Designing a nanobody against a GTP pyrophosphokinase

The target is GTP pyrophosphokinase from Sarumanvirus, possibly just one domain of it: MKIILDAIAFANEKHAGQVRRGSGDPYITHTLAVSYIVAAYKKSKKLPELLVAAILHDILEDTDTTFEELVARFGPLVASLVLELTNDEVQIKVLGKLAYQQNKVRGLSSYGLVLKLADRLHNVSDQPTLKMISDTEDLMATLVRQRKLSKTHKALVAAILKECQAQKDRICGVTHSVMTQHLTQR

The starting nanobody, numbered sequentially like the target: QVQLVESGGGLVQAGGSLRLSCTASGYNFSILYMAWYRQAPGKERELVAAIYLSGSTDYADSVKGRFTISRDNTKNTVSLQMDSLKPEDTAVYYCNADVFDLEEPEYKVFWGQGTQVTVSS

Here is the predicted structure of the unmutated complex.
Amino acid sequence: MKIILDAIAFANEKHAGQVRRGSGDPYITHTLAVSYIVAAYKKSKKLPELLVAAILHDILEDTDTTFEELVARFGPLVASLVLELTNDEVQIKVLGKLAYQQNKVRGLSSYGLVLKLADRLHNVSDQPTLKMISDTEDLMATLVRQRKLSKTHKALVAAILKECQAQKDRICGVTHSVMTQHLTQR
Amino acid sequence: QVQLVESGGGLVQAGGSLRLSCTASGYNFSILYMAWYRQAPGKERELVAAIYLSGSTDYADSVKGRFTISRDNTKNTVSLQMDSLKPEDTAVYYCNADVFDLEEPEYKVFWGQGTQVTVSS
């Protein structure tokens, strides 16, 4: 419990002033949501470390925090998982975002993939664009075709695909809902 | 359980057109990928065209510009419009779908029974 509370305090400090692009909510709301998703889907003796890694998953990318500081404060497992989840902006420019992410999910550790999928589930649930939805669908197809998945991974993929469909219905569903209401009311 | 129902094959003169259709029946699954493959006598099965859930497409070089794959996600239907048909297009055409079961999460691959396309000279 203490390590989780310490991670929340640290993330809140380091992300101070940062906001979610769509909603404008404090960025800490995203990292907490990701940790909640991990807790809902994953059972593990290492769950405390996974929750800490979820809370801190953007800390190397978006703050001045170093890998060595993460090792010292939260231990090598947490630091390694956060490093796995940190984007390589040079490679993104070379490959493009979708291809980069497709390569990444093929190579993540089992724990790293749980964290990545939890992050993706929150992002597609939180005011996604149609492009984010279509990229996420392509990413899930790549993942399930090209990699062996645990039961937890598969459950998260199902949740992500369900959410993608729900969000497409919401964004485009004015037309779909009108057609559905029209057909069912006749 | 997912079932794939193919239609639209037949006999056509060279230069003609056919439209193949494949409908995936079943509930509580996501169709990640749908494709048409073909197999001519004595040859290996080859990819003709594919379409992902996102709408992204891929085509064999031999059919680019002549064949068009499209997808109706509300009906779980994929169609292959085949124009400017050549005798070399004669084959059994198979619908293929890669799905993800949303109820008992698992990746699954399904194939149709095949439909004959014959292009006469």

All structures and binding changes here are computed predictions, and none has been confirmed by measurement.

1. What happens with the swap P105Q in the binder's CDR3 loop? Computed binding goes down sharply. Pro105 rests against the target's helical residues Lys154, Ala155 and Ala158, whereas the glutamine variant cannot be placed reliably on the target. A flexible, polar side chain may be a poor substitute for a ring that both stiffens the loop and covers small nonpolar residues.

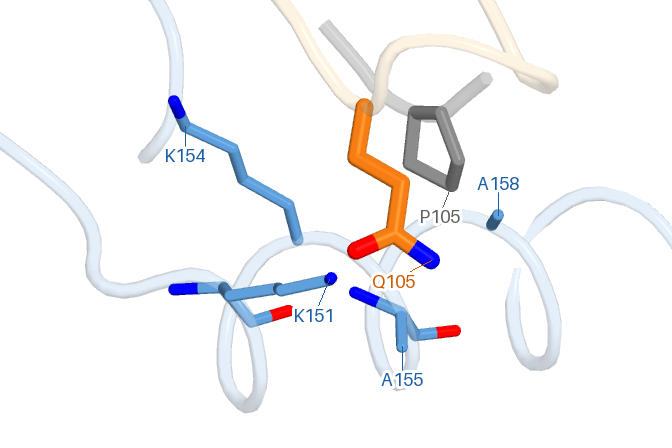
P105Q overlaid on the parent's pose near target Lys154, Ala155 and Ala158, with the old side chain gray, the new one orange and target residues blue. The close-ups each come from a single predicted structure, whose polar contacts are dashed; the text counts only contacts that most of the models share.

2. How does a variant fare with Y52T and S56R in CDR2, plus F100Y and K108Y in CDR3? It is predicted to strengthen binding and becomes the parent sequence. Ser56 only grazes the target's Asp138, but Arg56 forms a salt bridge with it. Tyr100 keeps phenylalanine's packing against target Val144, Lys154, Val157, Ala158 and Leu161, and adds a hydrogen bond to the Lys154 backbone. Binder position 52 still just brushes Asp138, and 108 makes no lasting contact. The new polar interactions are plausible causes, but no swap can be credited alone.

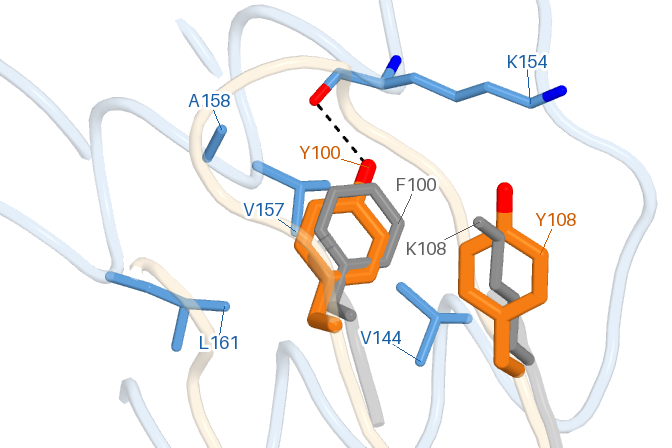
F100Y and K108Y, shown with target Val144, Lys154, Val157, Ala158 and Leu161.

3. What about S30W, which puts a large ring in CDR1? Computed binding goes down, so the parent sequence stays. Ser30 hardly reaches the target's Leu161, while Trp30 lies against Leu161, Gln165 and Met179. The pose shifts, and binder Glu103 gains a salt bridge to target Lys162. Accommodating tryptophan may disturb the overall fit by more than these contacts repay.

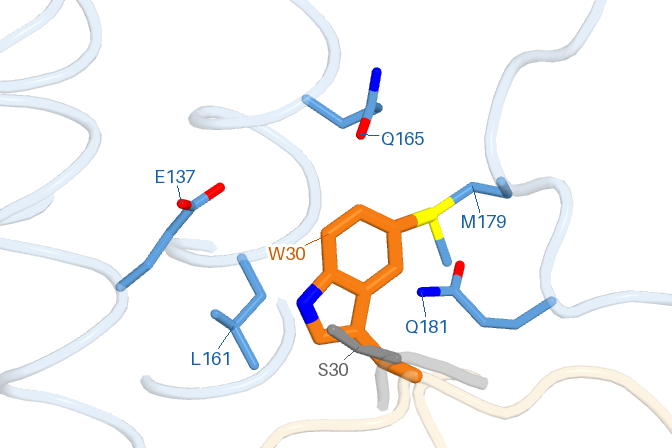
S30W beside target Leu161, Gln165 and Met179.

4. Next comes Y100Q in CDR3: what does it do? This swap is predicted to weaken binding greatly, leaving no dependable pose. Tyr100 covers the target's largely nonpolar patch around Val144, Val157, Ala158 and Leu161. Glutamine can also form hydrogen bonds, but it lacks the broad aromatic face this patch probably needs.

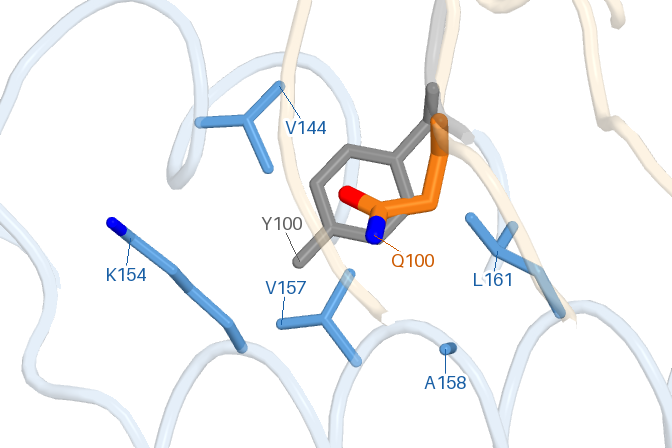
Y100Q among target Val144, Lys154, Val157, Ala158 and Leu161.

5. How do D98N and L102I, both in CDR3, work together? Computed binding goes down. Asp98 forms a salt bridge with the target's Arg145, which neutral Asn98 scarcely meets. Ile102, branching closer to the backbone than leucine, keeps target Leu161 and Lys162 but loses Ala158. Both swaps preserve size yet give up an interaction, and either could be responsible.

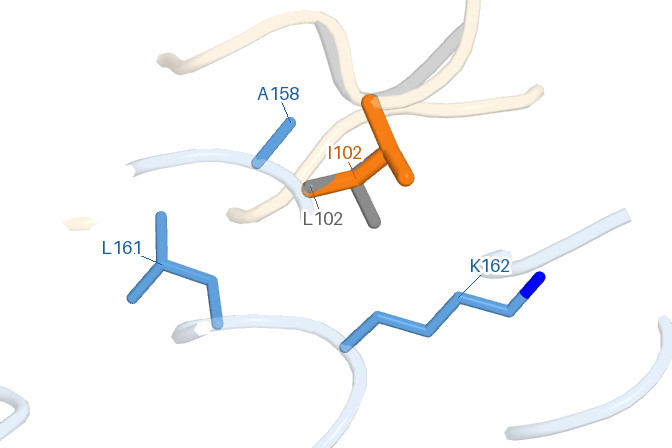
L102I with target Ala158, Leu161 and Lys162.

6. What does P105Y do at the binder's CDR3 proline? It is predicted to weaken binding. Tyrosine meets the same target residues as proline, Lys154, Ala155 and Ala158, so the contacts do not explain the drop. Together with the glutamine variant, this suggests that proline's compact shape or its restraint on the backbone matters.

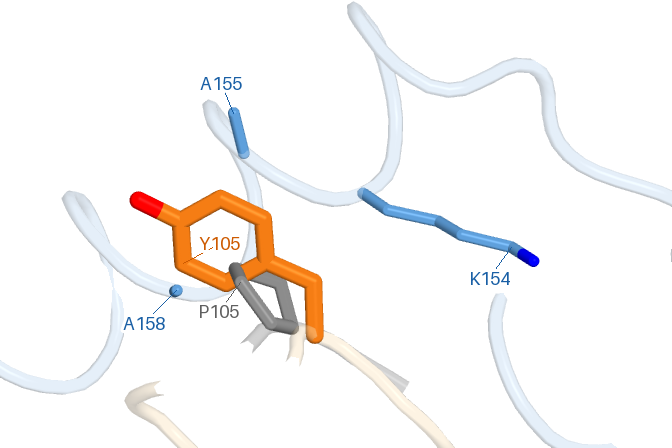
P105Y against target Lys154, Ala155 and Ala158.

7. And R56K, exchanging one positive residue for another in CDR2? Computed binding stays about level, and the parent sequence keeps arginine. Lys56 makes the same salt bridge to the target's Asp138, suggesting that either long, positive side chain can serve here.

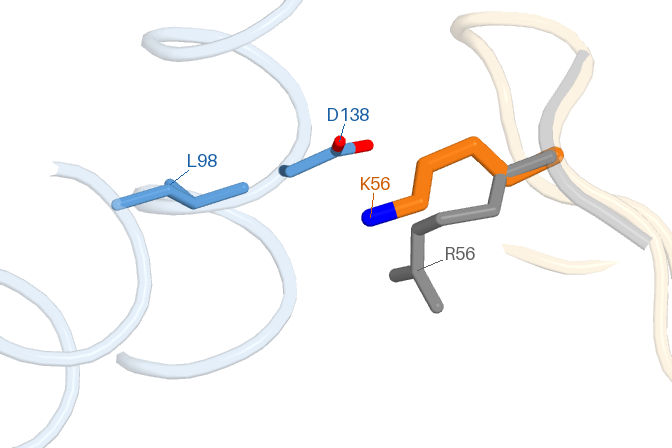
R56K near target Leu98 and Asp138.

8. What follows from D98E, which lengthens an acidic side chain in CDR3? Computed binding goes up, and this variant becomes the parent sequence. Glu98 retains the salt bridge to the target's Arg145 and also packs against that residue. The extra methylene group probably lets the charges meet more comfortably.

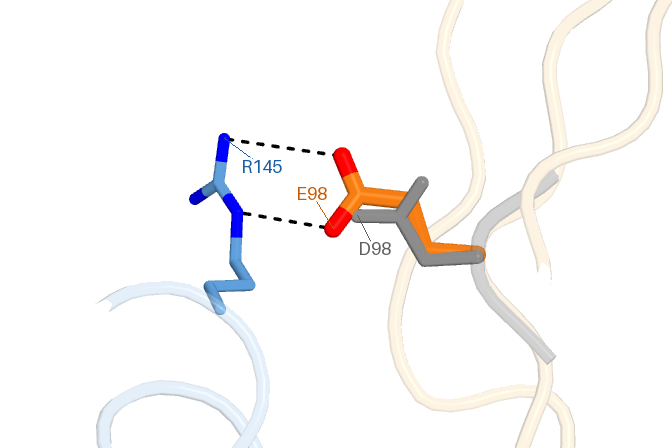
D98E facing target Arg145.

9. Back in CDR1, what is the effect of S30V? Predicted binding is essentially unchanged, and serine is kept. Valine, like serine, only skims the target's Leu161. This position seems to contribute little and to tolerate a small side chain more readily than tryptophan.

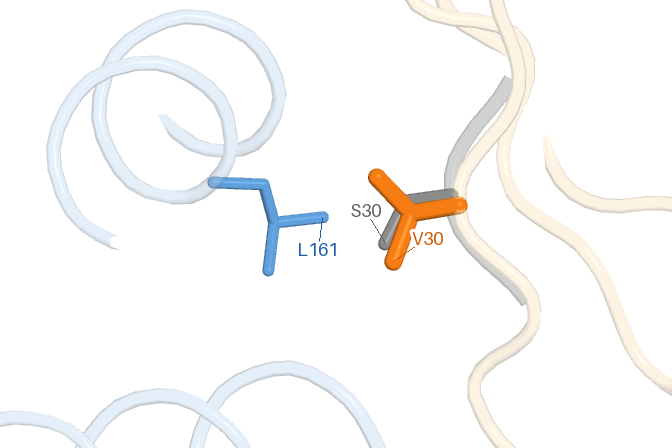
S30V near target Leu161.

10. Suppose L53Y and R56H in CDR2 join E98H and L102M in CDR3: what then? Computed binding goes down steeply, and no trustworthy pose emerges. In the parent sequence, Leu53 leans on target Glu137, Arg56 pairs with Asp138 and now Asp135 too, and Glu98 pairs with Arg145. Binder Leu102 packs against target Ala158, Leu161 and Lys162, with a backbone hydrogen bond to the last. Mostly neutral histidine would replace either charge poorly, though the other swaps may share the blame.

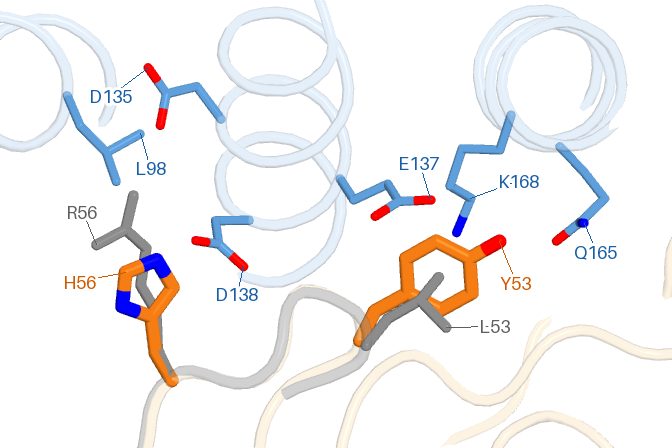
L53Y and R56H overlaid on the parent's pose, with target Asp135, Glu137 and Asp138.

11. What comes of L32A in CDR1, S54L in CDR2, and Y100K and L102D in CDR3? The set is predicted to weaken binding severely, and where the binder sits becomes uncertain. Alanine shortens the side chain that meets target Ala141 and Leu161. Leucine removes the hydroxyl of binder Ser54, which touches target Ser134 and hydrogen-bonds to Asp138. The swaps at 100 and 102 bring charges to a mostly nonpolar surface. Each is a plausible cost, but they cannot be separated.

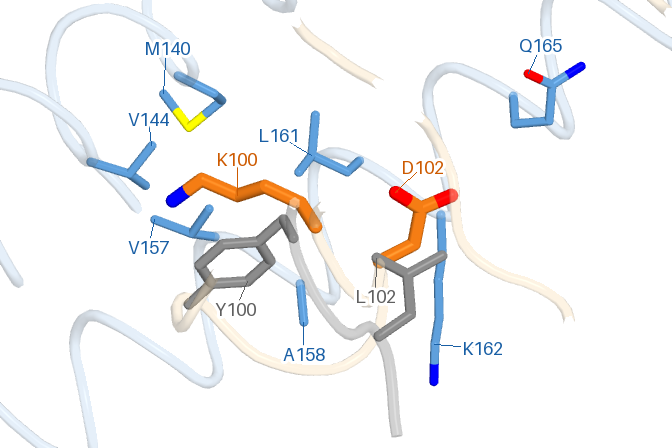
Y100K and L102D overlaid on the parent's pose, with target Val144, Val157, Ala158, Leu161 and Lys162.

12. How about L32V and Y33W in CDR1, with S54R in CDR2 and Y100F in CDR3? Computed binding goes down a long way, and the pose shifts. Binder Val32 keeps target Ala141 but trades Leu161 for Val144 and Arg145, while Trp33 stays against Arg145. Arg54 turns serine's hydrogen bond with target Asp138 into a salt bridge. Binder Phe100 loses both Leu161 and the hydrogen bond to the Lys154 backbone. Slipping off Leu161 may be costly, and a new salt bridge does not rescue the combination.

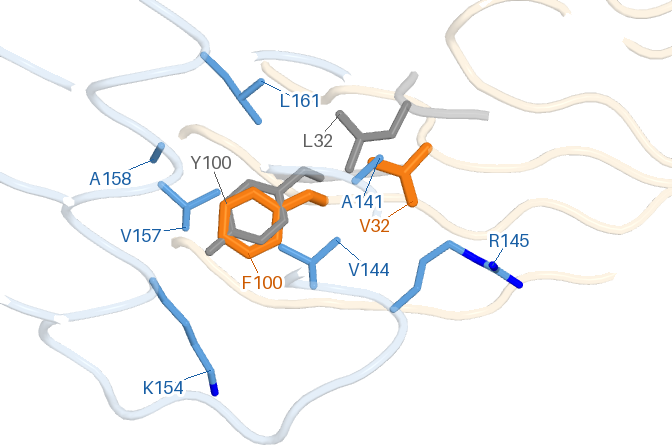
Y100F and L32V with target Ala141, Val144, Arg145, Lys154 and Leu161.

13. What do F29I in CDR1 and T57I in CDR2 bring? The pair is predicted to strengthen binding, and both swaps enter the parent sequence. Neither position touches the target consistently, before or after, and binder Tyr33 even loses its packing against target Arg145. The contacts offer no explanation, though an indirect effect on loop shape is possible.

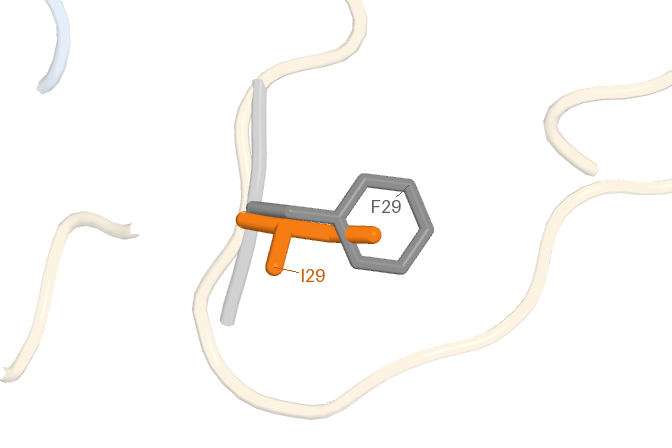
F29I, with no target residue close enough to be drawn.

14. Where do L53I and S54T in CDR2, with E98M and Y107F in CDR3, lead? Computed binding goes down markedly, and the binder adopts a different pose. Ile53 loosens leucine's contact with target Glu137, while Thr54 retains the hydrogen bond to Asp138. Uncharged Met98 gives up the salt bridge to target Arg145 and settles on Ala141 and Val144. Binder Phe107 also leaves Arg145, moving onto the patch that Tyr100 occupies in the parent sequence. Losing the hold on Arg145 may drive this rearrangement, but no swap is tested alone.

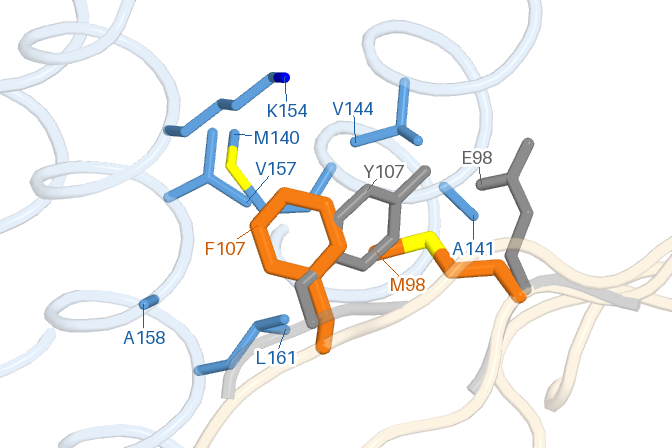
Y107F and E98M with the old binder laid onto the new pose, near target Ala141, Val144, Val157 and Leu161.

15. What does L53Q do by itself in CDR2? It is predicted to weaken binding. Gln53 still rests on the target's Glu137, and binder Arg56 even regains a salt bridge to target Asp135, so the contacts leave the loss unexplained. Leucine may simply suit the nonpolar stem of Glu137 better.

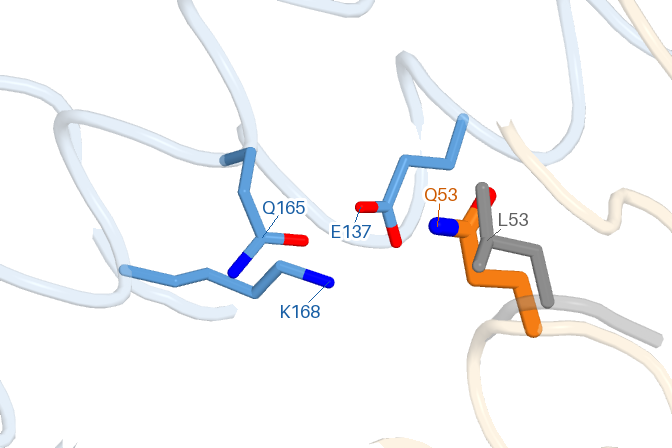
L53Q beside target Glu137, Gln165 and Lys168.

16. What results from R56S and I57T in CDR2, together with E98D and P105A in CDR3? Computed binding goes down heavily, and the parent sequence stands. Ser56 loses the salt bridge to target Asp138, Thr57 stays clear of the target, and Asp98 still pairs with Arg145. Binder Ala105 keeps target Lys154 but loses Ala155 and Ala158. New packing of binder Ser30 on Leu161 and Tyr33 on Arg145 does not compensate. Undoing swaps from earlier gains while removing the proline probably combines several costs.

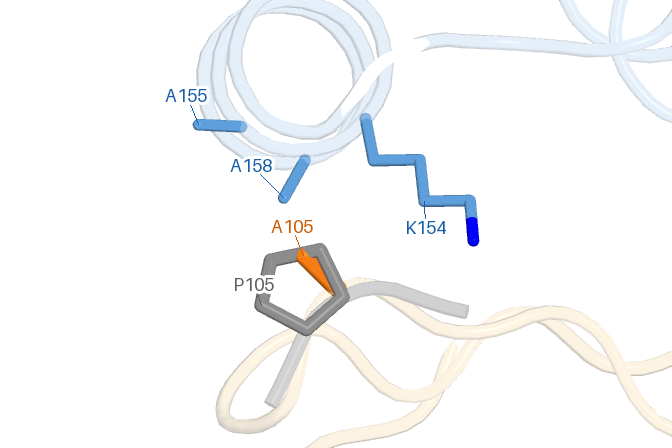
P105A with target Lys154, Ala155 and Ala158.

The best design is variant 13, which carries F29I, Y52T, S56R, T57I, D98E, F100Y and K108Y. It has a confidently modelled interface and is predicted to bind far more strongly than the start.

Its sequence is: QVQLVESGGGLVQAGGSLRLSCTASGYNISILYMAWYRQAPGKERELVAAITLSGRIDYADSVKGRFTISRDNTKNTVSLQMDSLKPEDTAVYYCNAEVYDLEEPEYYVFWGQGTQVTVSS

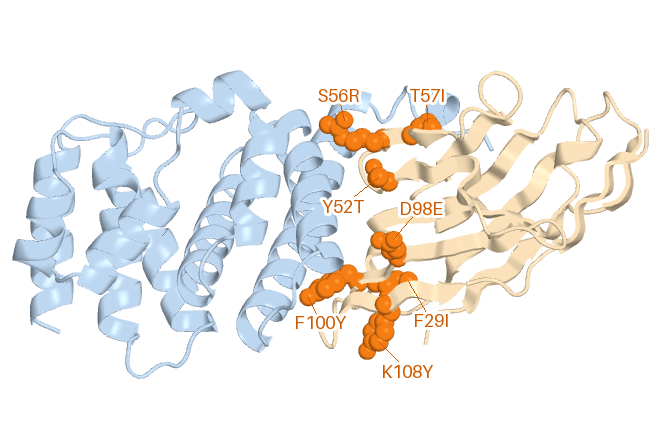
The final complex, with the target pale blue, the binder pale orange and side chains that differ from the start as orange spheres.

So what does this target want from a binder? The predictions favor covering its helical patch of Val144, Val157, Ala158 and Leu161 with an aromatic ring at binder position 100, where tyrosine also hydrogen-bonds to the Lys154 backbone. Around that ring they favor keeping the binder's Leu32 on Ala141 and Leu161, Leu102 on Ala158, Leu161 and Lys162, and Pro105 on Lys154, Ala155 and Ala158. Binder Tyr107 adds packing on Val144 and Arg145, and Leu53 on Glu137.

They also favor matched charges: glutamate at binder position 98 for the target's Arg145, and arginine or lysine at 56 for Asp138, supported by a hydrogen bond from binder Ser54. Binder Glu106 pairs with target Lys154, though it is never varied. The isoleucines at binder positions 29 and 57 help as a pair, for unclear reasons.

The predictions argue against replacing the binder's Pro105, putting glutamine at 53 or 100, or placing tryptophan at 30. Combinations that remove the paired charges or put charge on the nonpolar patch also fare poorly, and extra contacts that come with a displaced pose bring no computed gain here.